The target is the bacterial large ribosomal subunit protein uL29.

Target sequence, whose residues carry no prefix: MKFKELKSKPEAELNKVLNELRDKLRELRFKVTSKQLKNLRDVRETKKTIARILTLLKQKTQELKIRNNSANDQK

Starting antibody Fv, with heavy (H:) and light (L:) chains each numbered sequentially: VH: QVQLQESGPGLVAPSQSLSITCTVSGFSFDFYQFNWVRQPPGKGLEWLGMIKISGRTNYNSALKSRLSISKDNSKSQVFLKMNSLHTDDTARYYCARSFGSGMTYWGQGTTVTVSS VL: DIVLTQSPASLSASVGETVTITCRASGNARNSLAWYQQKQGKSPQLLVYYASRLADGVPSRFSGSGSGTQYSLKINSLQPDDFGSYYCQHSDDTSTFGGGTKLEIK

Predicted starting complex, target first:
């Protein structure tokens, strides 16, 4: 998933996707009997995407603390 | 580029089941939600259901008992199954990719006619 | 279950006019509302998401607004290519579409 696409999303939508990615990570770990390289790469990419979302959410929280922005700029 | 393409049976008899495959080309299939939407001839859009990033599904409550959505991440494919078809199920069936609000990429759709 | 009531059902307008299409939700949609354009014989295309954000490549003469239960799509300076059908859509765990608005050339 492109960083630009994540960055453009409002906080509420990033939180929904974060929850889905955490569920995905749980499902990937439950499927341990499949030791394909794709499963390992999927775990890494899922963790990386979660980290990017958490960073973006932290940035949006700090922008809200400083803000006098319009509703569109608050994101 | 991201492309979605639906493949279905065309003509199906009433009381039978419908199976449609959406094949996705591009990257990052695993990080998006996929939706099924249908449109009867000359009518509006009707959401059927979605499969989440995790593989969990949500369905239109009026159709839930007849619908099953699944996916195969290794093949980049999404599947729709609908049981107990009626002539009212005649429509163009679309798959669409979403992330949060808004379905950003749509297939061209496949027409399914339910007729004896 | 949120029901969307879209109005008007059809609308005639001339090139260069400004039109507004409305979408009312039966409950708070929390800005999780999108707008689509569908030209005859084509797949829908996303115009607006999250109530007011333009999708990539959409001309700025399109704008979305609203909150809570009332949302609008505004099209400034209609072009010949803008005629077709328009749908609003709410998404949460489930999704629903409005009934559509057919925009015809006058």
């Amino acid at each position: 998933m492109k960083f630009k696409e994540l960055k453009s999303k409002p906080e509420a939508e990033l939180n929904k996707v974060l929850n889905e990615l955490r569920d995905k990570l749980r499902e990937l770990r439950f499927k341990v009997t499949s030791k394909q390289l794709k499963n390992l790469r999927d775990v890494r990419e899922t963790k990386k995407t979660i980290a990017r979302i958490l960073t973006l959410l932290k940035q949006k929280t700090q922008e809200l603390k400083i803000r006098n922005n319009s509703a569109n700029d608050q994101k | 580029q991201v492309q979605l393409q639906e493949s279905g049976p065309g003509l199906v008899a009433p009381s039978q089941s419908l199976s449609i495959t959406c094949t996705v080309s591009g990257f990052s299939f695993d990080f998006y939600q996929f939706n099924w939407v249908r449109q009867p001839p000359g009518k509006g859009l009707e959401w059927l259901g979605m499969i989440k990033i995790s593989g969990r599904t949500n369905y239109n409550s009026a159709l839930k008992s007849r619908l099953s959505i699944s996916k195969d991440n290794s093949k980049s494919q999404v599947f729709l199954k609908m049981n107990s078809l009626h002539t009212d199920d005649t429509a163009r069936y679309y798959c669409a990719r979403s992330f949060g609000s808004g379905m950003t990429y749509w297939g061209q759709g496949t027409t399914v006619t339910v007729s004896s | 279950d949120i029901v969307l009531t879209q109005s008007p059902a059809s609308l005639s307008a001339s090139v260069g006019e400004t039109v507004t299409i409305t979408c009312r939700a039966s409950g708070n949609a929390r800005n999780s509302l999108a707008w689509y354009q569908q030209k005859q014989g084509k797949s829908p295309q996303l115009l607006v998401y999250y109530a007011s954000r333009l999708a990539d490549g959409v001309p700025s003469r399109f704008s979305g607004s609203g909150s809570g239960t009332q949302y609008s799509l505004k099209i400034n300076s209609l072009q010949p290519d803008d005629f077709g059908s328009y749908y609003c859509q709410h998404s949460d765990d489930t999704s629903t579409f409005g009934g559509g608005t057919k925009l015809e050339i006058k």

All structures and outcomes here are computed predictions, not measurements, and real binding may differ.

## Trial 1

Q: H:Gln33, in CDR-H1, rests against target Glu20 and hydrogen-bonds to it. What does H:Gln33→Ser do?

A: Predicted affinity is about the same, so the parent sequence, the best design so far, stays. Serine loses the packing but keeps the hydrogen bond, suggesting that glutamine's extra length adds little.

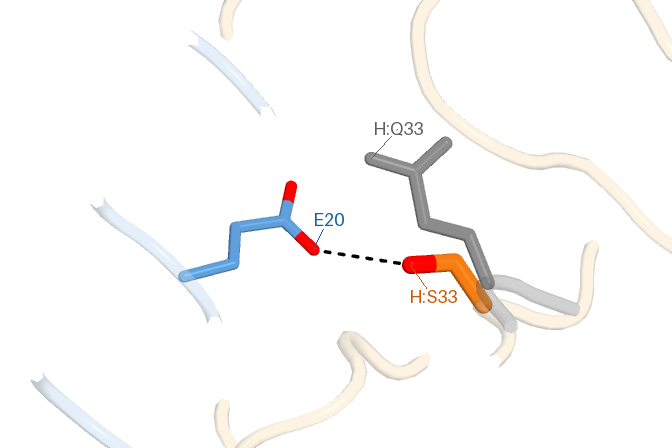
H:Gln33→Ser beside Glu20, with the old side chain gray, the new one orange and the target residue blue. Each close-up shows one of several predicted models, with close polar atoms joined by dashes; the text goes by what most predictions agree on, which may be fewer bonds.

## Trial 2

Q: L:Asp92, in CDR-L3, only grazes target Lys16. How does L:Asp92→Ser fare?

A: Predicted affinity hardly moves, and the change is dropped. Serine makes no lasting contact, and the aspartate's charge probably contributes little from this distance.

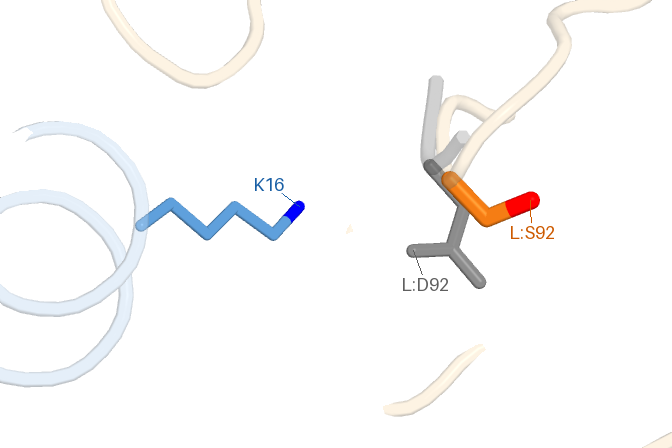
L:Asp92→Ser near target Lys16.

## Trial 3

Q: H:Asp30, in CDR-H1, makes a backbone hydrogen bond to target Lys24 and sits near Asp42. What follows from H:Asp30→Thr?

A: Predicted affinity is higher, and this becomes the parent sequence. Threonine keeps the backbone bond and adds hydrogen bonds to Lys24 and Asp42. The likely benefit is that a neutral hydroxyl replaces a charge that repels Asp42.

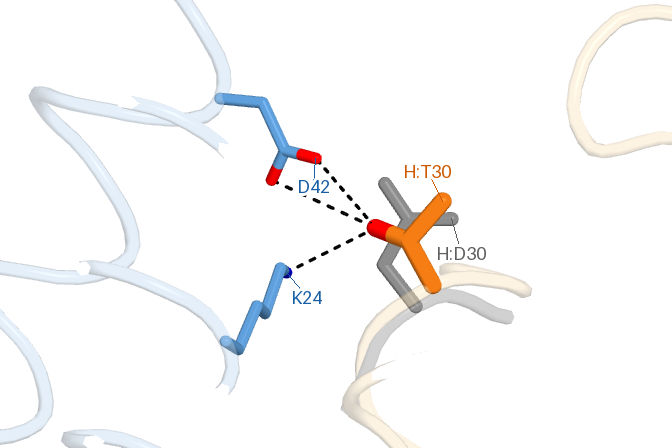
H:Asp30→Thr with target Lys24 and Asp42.

## Trial 4

Q: H:Thr30 bonds to Lys24 and Asp42, while H:Phe99, in CDR-H3, nestles against Met1, Leu6, Lys9 and Val17. What about H:Thr30→Asp/H:Phe99→Tyr?

A: Predicted affinity is much lower, and neither change is kept. The repulsion with Asp42 returns, and tyrosine lies against Glu5 and Lys9, leaving the hydrophobic residues. The loss exceeds the gain in trial 3, which suggests that tyrosine's hydroxyl also suits this greasy patch poorly.

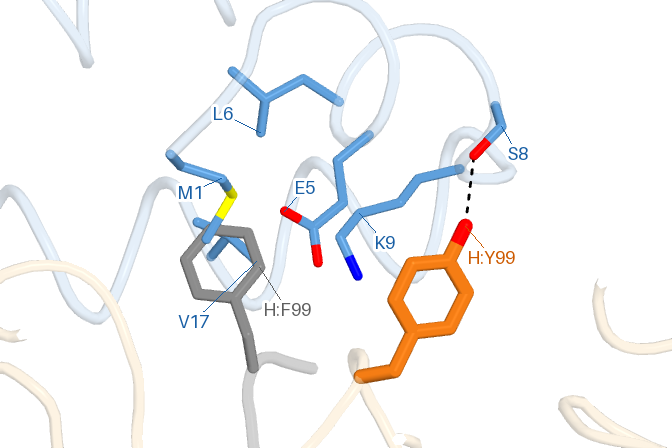
H:Phe99→Tyr with target Met1, Glu5, Leu6, Lys9 and Val17.

## Trial 5

Q: In CDR-L2, L:Tyr50 touches Pro10, Ala12 and Glu13, and L:Arg53 touches Pro10 and bonds to the Ser8 backbone. L:Ser91, in CDR-L3, brushes Lys16. What does L:Tyr50→Arg/L:Arg53→Gln/L:Ser91→Glu bring?

A: The parent sequence stays, as predicted affinity is similar. Salt bridges join L:Arg50 to Glu13 and L:Glu91 to Lys16. They may merely offset the loss of tyrosine's packing, the Ser8 bond and a backbone bond from H:Ile53 to Glu20.

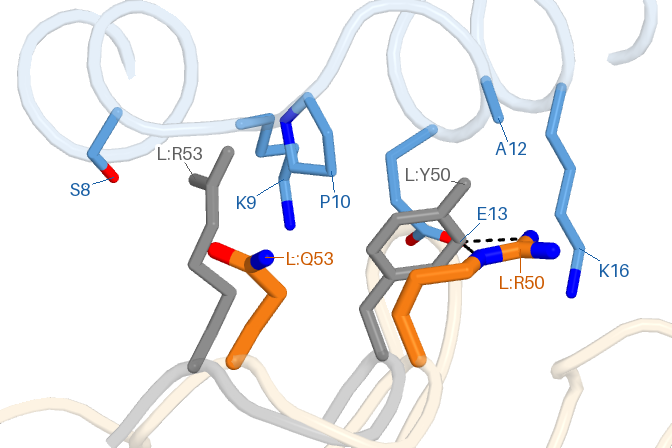
L:Tyr50→Arg/L:Arg53→Gln with target Ser8, Pro10, Ala12 and Glu13.

## Trial 6

Q: In CDR-H1, H:Phe31 contacts Met1, Leu21, Glu45, Thr46 and Thr49, and H:Tyr32 touches Met1 and bonds to Glu5. H:Phe99 covers the Leu6 patch. How does H:Phe31→Val/H:Tyr32→Arg/H:Phe99→Leu compare?

A: It has lower predicted affinity and is set aside. Valine misses Thr46 and Thr49, and leucine misses Leu6. H:Arg32 gains a salt bridge to Glu5 as H:Arg97 loses its own. The smaller hydrophobic side chains probably cover the surface less well than the rings.

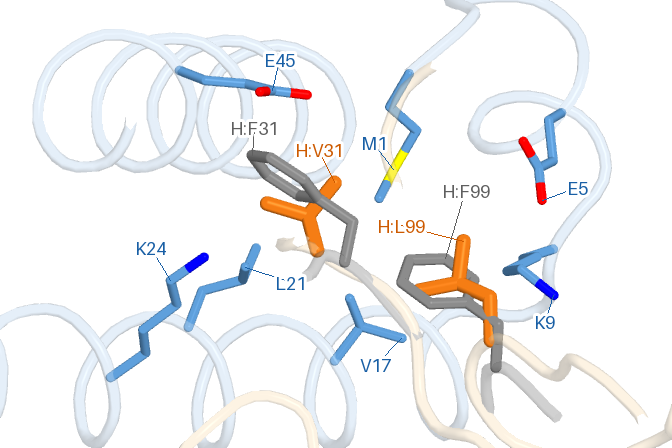
H:Phe31→Val/H:Phe99→Leu with target Met1, Lys9, Val17, Leu21 and Glu45.

## Trial 7

Q: H:Phe31 reaches Met1, Leu21 and the helix bearing Thr46, while L:Arg53 meets Ser8 and Pro10. What happens with H:Phe31→Tyr/L:Arg53→Tyr?

A: Predicted affinity is lower, so the parent sequence stands. H:Tyr31 retains only Met1, and L:Tyr53 keeps Pro10 without the Ser8 bond. A hydroxyl may be hard to bury at H:31, though either change could be responsible.

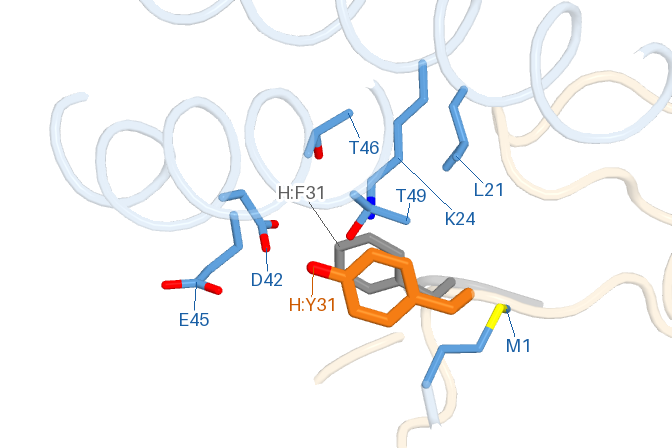
H:Phe31→Tyr with target Met1, Leu21, Glu45, Thr46 and Thr49.

## Trial 8

Q: H:Ser54, in CDR-H2, sits against target Asp23. What is the effect of H:Ser54→Asp?

A: Predicted affinity is far lower, and the change is discarded. The complex cannot be modelled reliably, so the new contacts are unknown. Plausibly, a larger, negative side chain fits badly beside Asp23, with Glu20 and Glu27 also nearby.

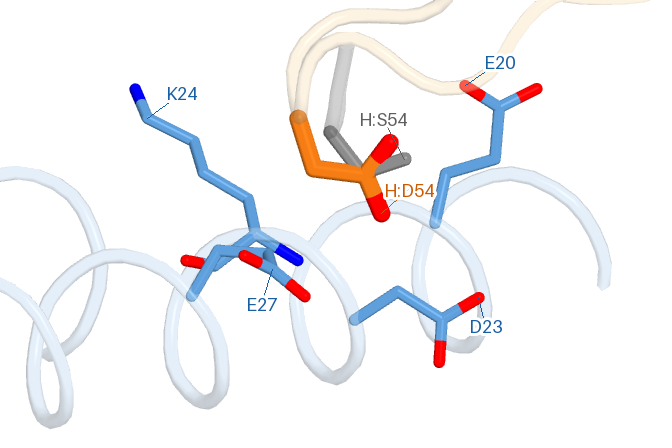
H:Ser54→Asp laid onto the parent's pose, with target Glu20, Asp23, Lys24 and Glu27.

## Trial 9

Q: H:Phe31 and H:Phe99 cover the patches around Leu21 and Leu6, and H:Tyr32 bonds to Glu5. Where does H:Phe31→Leu/H:Tyr32→Phe/H:Phe99→Asn lead?

A: It leads to much lower predicted affinity and is not kept. Leucine only skims its patch, H:Phe32 lacks the hydroxyl for Glu5, and asparagine gives up Leu6 and Val17. Lost hydrophobic packing is a likely cause, but the changes cannot be separated.

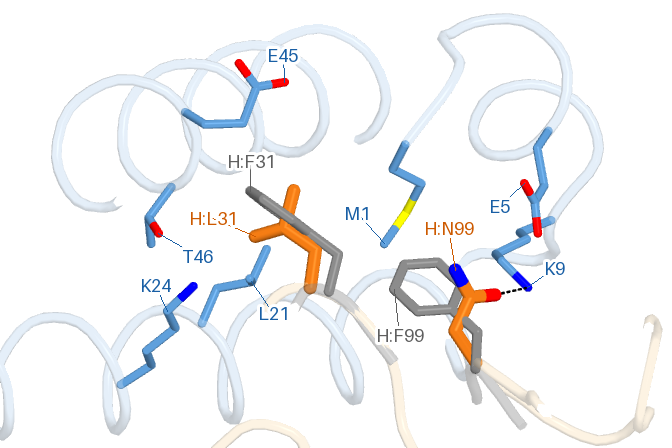
H:Phe31→Leu/H:Phe99→Asn with target Met1, Lys9, Leu21 and Thr46.

## Trial 10

Q: H:Phe99 touches Met1, Leu6, Lys9 and Val17, and L:Arg53 contacts Ser8 and Pro10. What does H:Phe99→Trp/L:Arg53→Lys do?

A: Predicted affinity is higher, and both changes enter the parent sequence. Tryptophan keeps the old packing and extends to target Leu14 and Ile53, while lysine holds only Pro10. H:Gly100 and L:Asp92 gain backbone bonds to Lys16, although hydrogen bonds to Glu5, Ser8, Lys9, Lys24 and Asp42 go. The larger ring probably fills the hydrophobic patch better, but it is not tested alone.

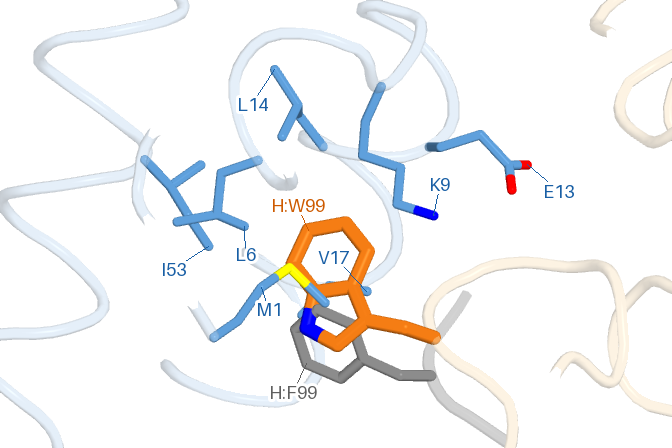
H:Phe99→Trp with target Met1, Leu6, Leu14, Val17 and Ile53.

## Trial 11

Q: H:Ser101, in CDR-H3, bonds to Glu13 through both backbone and side chain, and L:Lys53 leans on Pro10. How does H:Ser101→His/L:Lys53→Ile fare?

A: With far lower predicted affinity, it is dropped. Histidine keeps both bonds and presses against Glu13 and Lys16, and isoleucine still meets Pro10. However, H:Trp99 loses target Ile53, H:Phe31 loses Thr46, and H:Gly100 loses Lys16. Histidine's bulk may shift the binder, though the contacts do not fully explain so large a fall.

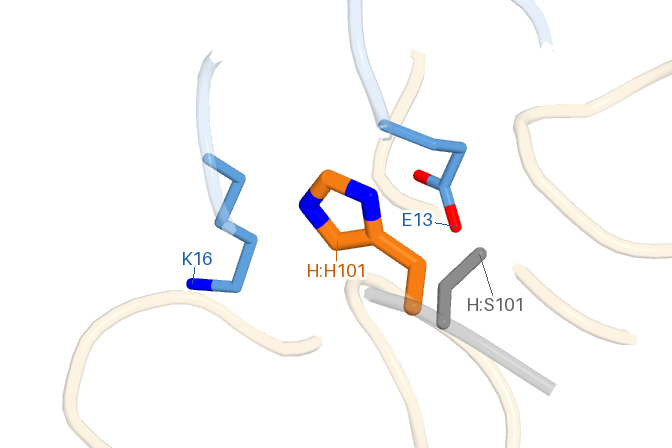
H:Ser101→His with target Glu13 and Lys16.

## Trial 12

Q: H:Gln33 bonds to Glu20, and H:Trp99 lies among Leu6, Leu14 and Val17. What comes of H:Gln33→Ser/H:Trp99→Lys?

A: Predicted affinity is much lower, and the parent sequence stays. No dependable pose emerges. Since the serine change is neutral in trial 1, lysine is the likelier cause, as it offers a charge to a hydrophobic surface.

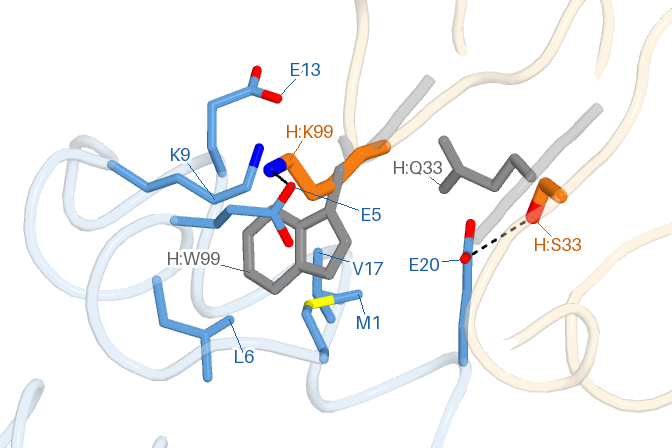
H:Gln33→Ser/H:Trp99→Lys with target Met1, Leu6, Val17 and Glu20.

## Trial 13

Q: H:Ser54 contacts Asp23 and Lys24, framework residue L:Tyr49 skims Ser8, Lys9, Pro10 and Glu13, and L:Ser91 grazes Lys16. What about H:Ser54→Lys/L:Tyr49→Trp/L:Ser91→Tyr?

A: Far lower predicted affinity rules this set out. The binder's placement is too uncertain to read contacts from. Every change adds bulk, so crowding is possible, and H:54 may need smallness more than either charge.

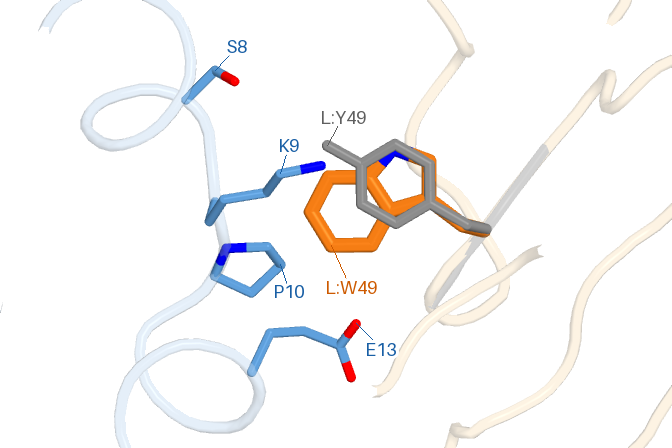
L:Tyr49→Trp laid onto the parent's pose, with target Ser8, Lys9, Pro10 and Glu13.

## Trial 14

Q: H:Thr30 now only brushes Lys24, and H:Tyr32 rests on Met1. What follows from H:Thr30→Val/H:Tyr32→Trp?

A: Predicted affinity is much lower, and both changes are left behind. Valine makes a backbone bond to Lys24, tryptophan stays on Met1, and H:Gly100 loses its bond to Lys16. These modest differences leave the size of the loss unexplained.

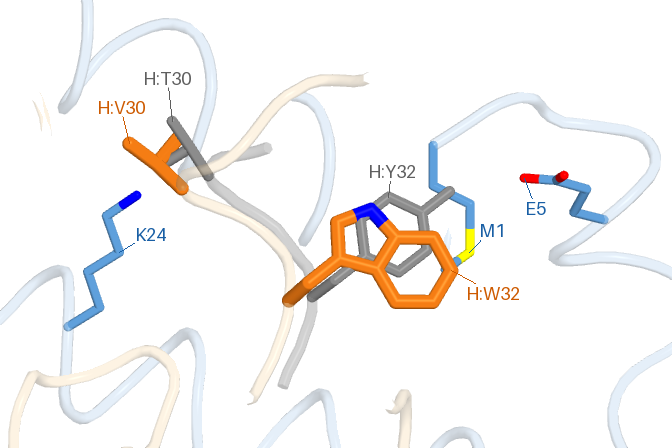
H:Thr30→Val/H:Tyr32→Trp with target Met1, Glu5 and Lys24.

## Trial 15

Q: H:Thr104, in CDR-H3, has no persistent contact with the target. What does H:Thr104→Asp do?

A: Predicted affinity is essentially unchanged, so the parent sequence remains. Aspartate also stays clear of the target. Contacts shift elsewhere, around Lys16, Lys24 and Thr49, and apparently balance out.

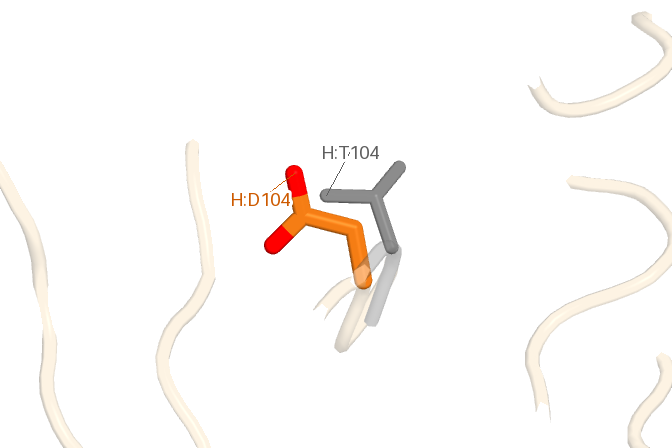
H:Thr104→Asp, with no target residue near enough to draw.

## Trial 16

Q: H:Phe31 touches Leu21, Lys24, Glu45 and Thr46, H:Tyr32 touches Met1, and H:Trp99 occupies the Leu6 patch. How does H:Phe31→Asn/H:Tyr32→Thr/H:Trp99→His compare?

A: Its predicted affinity is far lower, and it is discarded. Asparagine keeps Leu21 and bonds to Lys24, threonine loses contact, and histidine has only Met1 and a backbone bond to Lys9. New salt bridges from H:Lys52 to Glu20 and H:Arg97 to Glu5 seem unable to replace the lost aromatic packing.

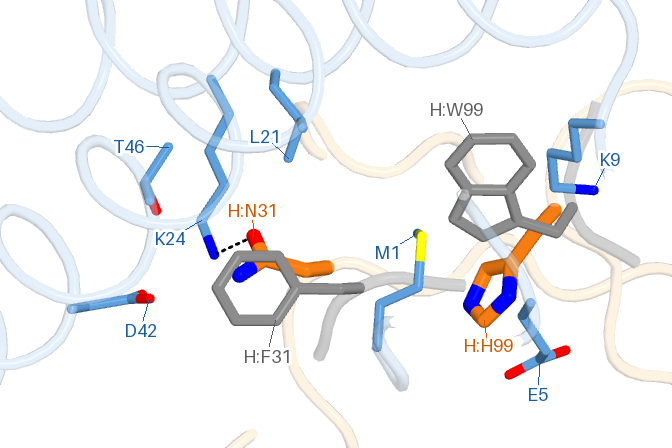
H:Phe31→Asn/H:Trp99→His with target Met1, Lys9, Leu21 and Lys24.

## Trial 17

Q: H:Gln33 bonds to Glu20, H:Ser54 contacts Asp23 and Lys24, and H:Gly102, in CDR-H3, makes no lasting contact. What happens with H:Gln33→Ser/H:Ser54→Gly/H:Gly102→Pro?

A: Predicted affinity is higher, and all three changes are kept. The new residues touch only lightly: serine at Glu20, glycine along the helix from Glu20 to Glu27, and proline at Glu13. Meanwhile H:Thr30 bonds to Lys24, H:Ile53 settles against it, and H:Ser101 bonds to Lys16. Smaller residues may let the helix sit closer, and proline may stiffen CDR-H3, but no single change can be credited.

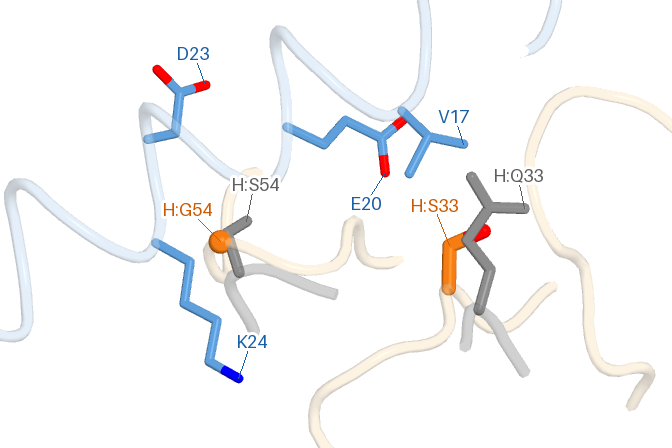
H:Gln33→Ser/H:Ser54→Gly with target Val17, Glu20, Asp23 and Lys24.

## The resulting design

The best design comes from trial 17, with predicted affinity much higher than at the start and a confidently modelled interface. It carries H:Asp30→Thr/H:Gln33→Ser/H:Ser54→Gly/H:Phe99→Trp/H:Gly102→Pro/L:Arg53→Lys.

Final sequence: VH: QVQLQESGPGLVAPSQSLSITCTVSGFSFTFYSFNWVRQPPGKGLEWLGMIKIGGRTNYNSALKSRLSISKDNSKSQVFLKMNSLHTDDTARYYCARSWGSPMTYWGQGTTVTVSS VL: DIVLTQSPASLSASVGETVTITCRASGNARNSLAWYQQKQGKSPQLLVYYASKLADGVPSRFSGSGSGTQYSLKINSLQPDDFGSYYCQHSDDTSTFGGGTKLEIK

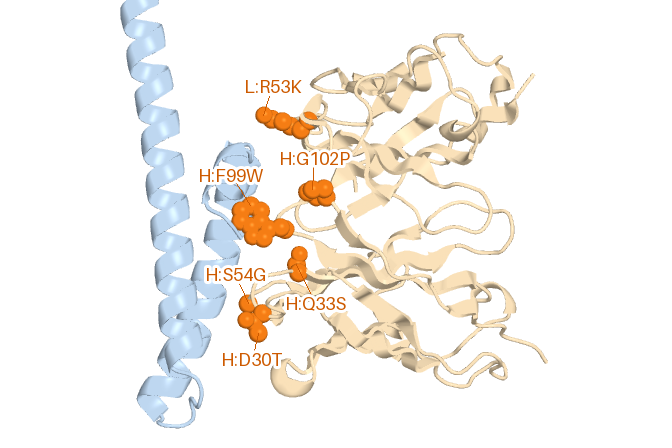
The final complex, with the target pale blue, the binder pale orange and side chains that differ from the start as orange spheres.

## What the target wants

The predictions favor large hydrophobic rings at two positions: tryptophan at H:99, against target Met1, Leu6, Leu14, Val17 and Ile53, and phenylalanine at H:31, against Leu21, Glu45 and Thr46. Every design with a smaller or more polar residue at either, tyrosine included, has lower predicted affinity, though each carries other changes too.

Around these rings, the predictions favor compact, neutral residues: threonine at H:30 beside Lys24, serine at H:101 between Glu13 and Lys16, and glycine at H:54 together with H:Ser33 and H:Pro102. H:Ile53 holds the helix at Glu20, Leu21 and Lys24, while L:Tyr49, L:Tyr50 and L:Lys53 cover Pro10.

They disfavor aspartate at H:30 or H:54, next to the target's acidic residues, and possibly extra bulk at H:32, H:54 or H:101. Added salt bridges bring no predicted gain when packing is lost along the way.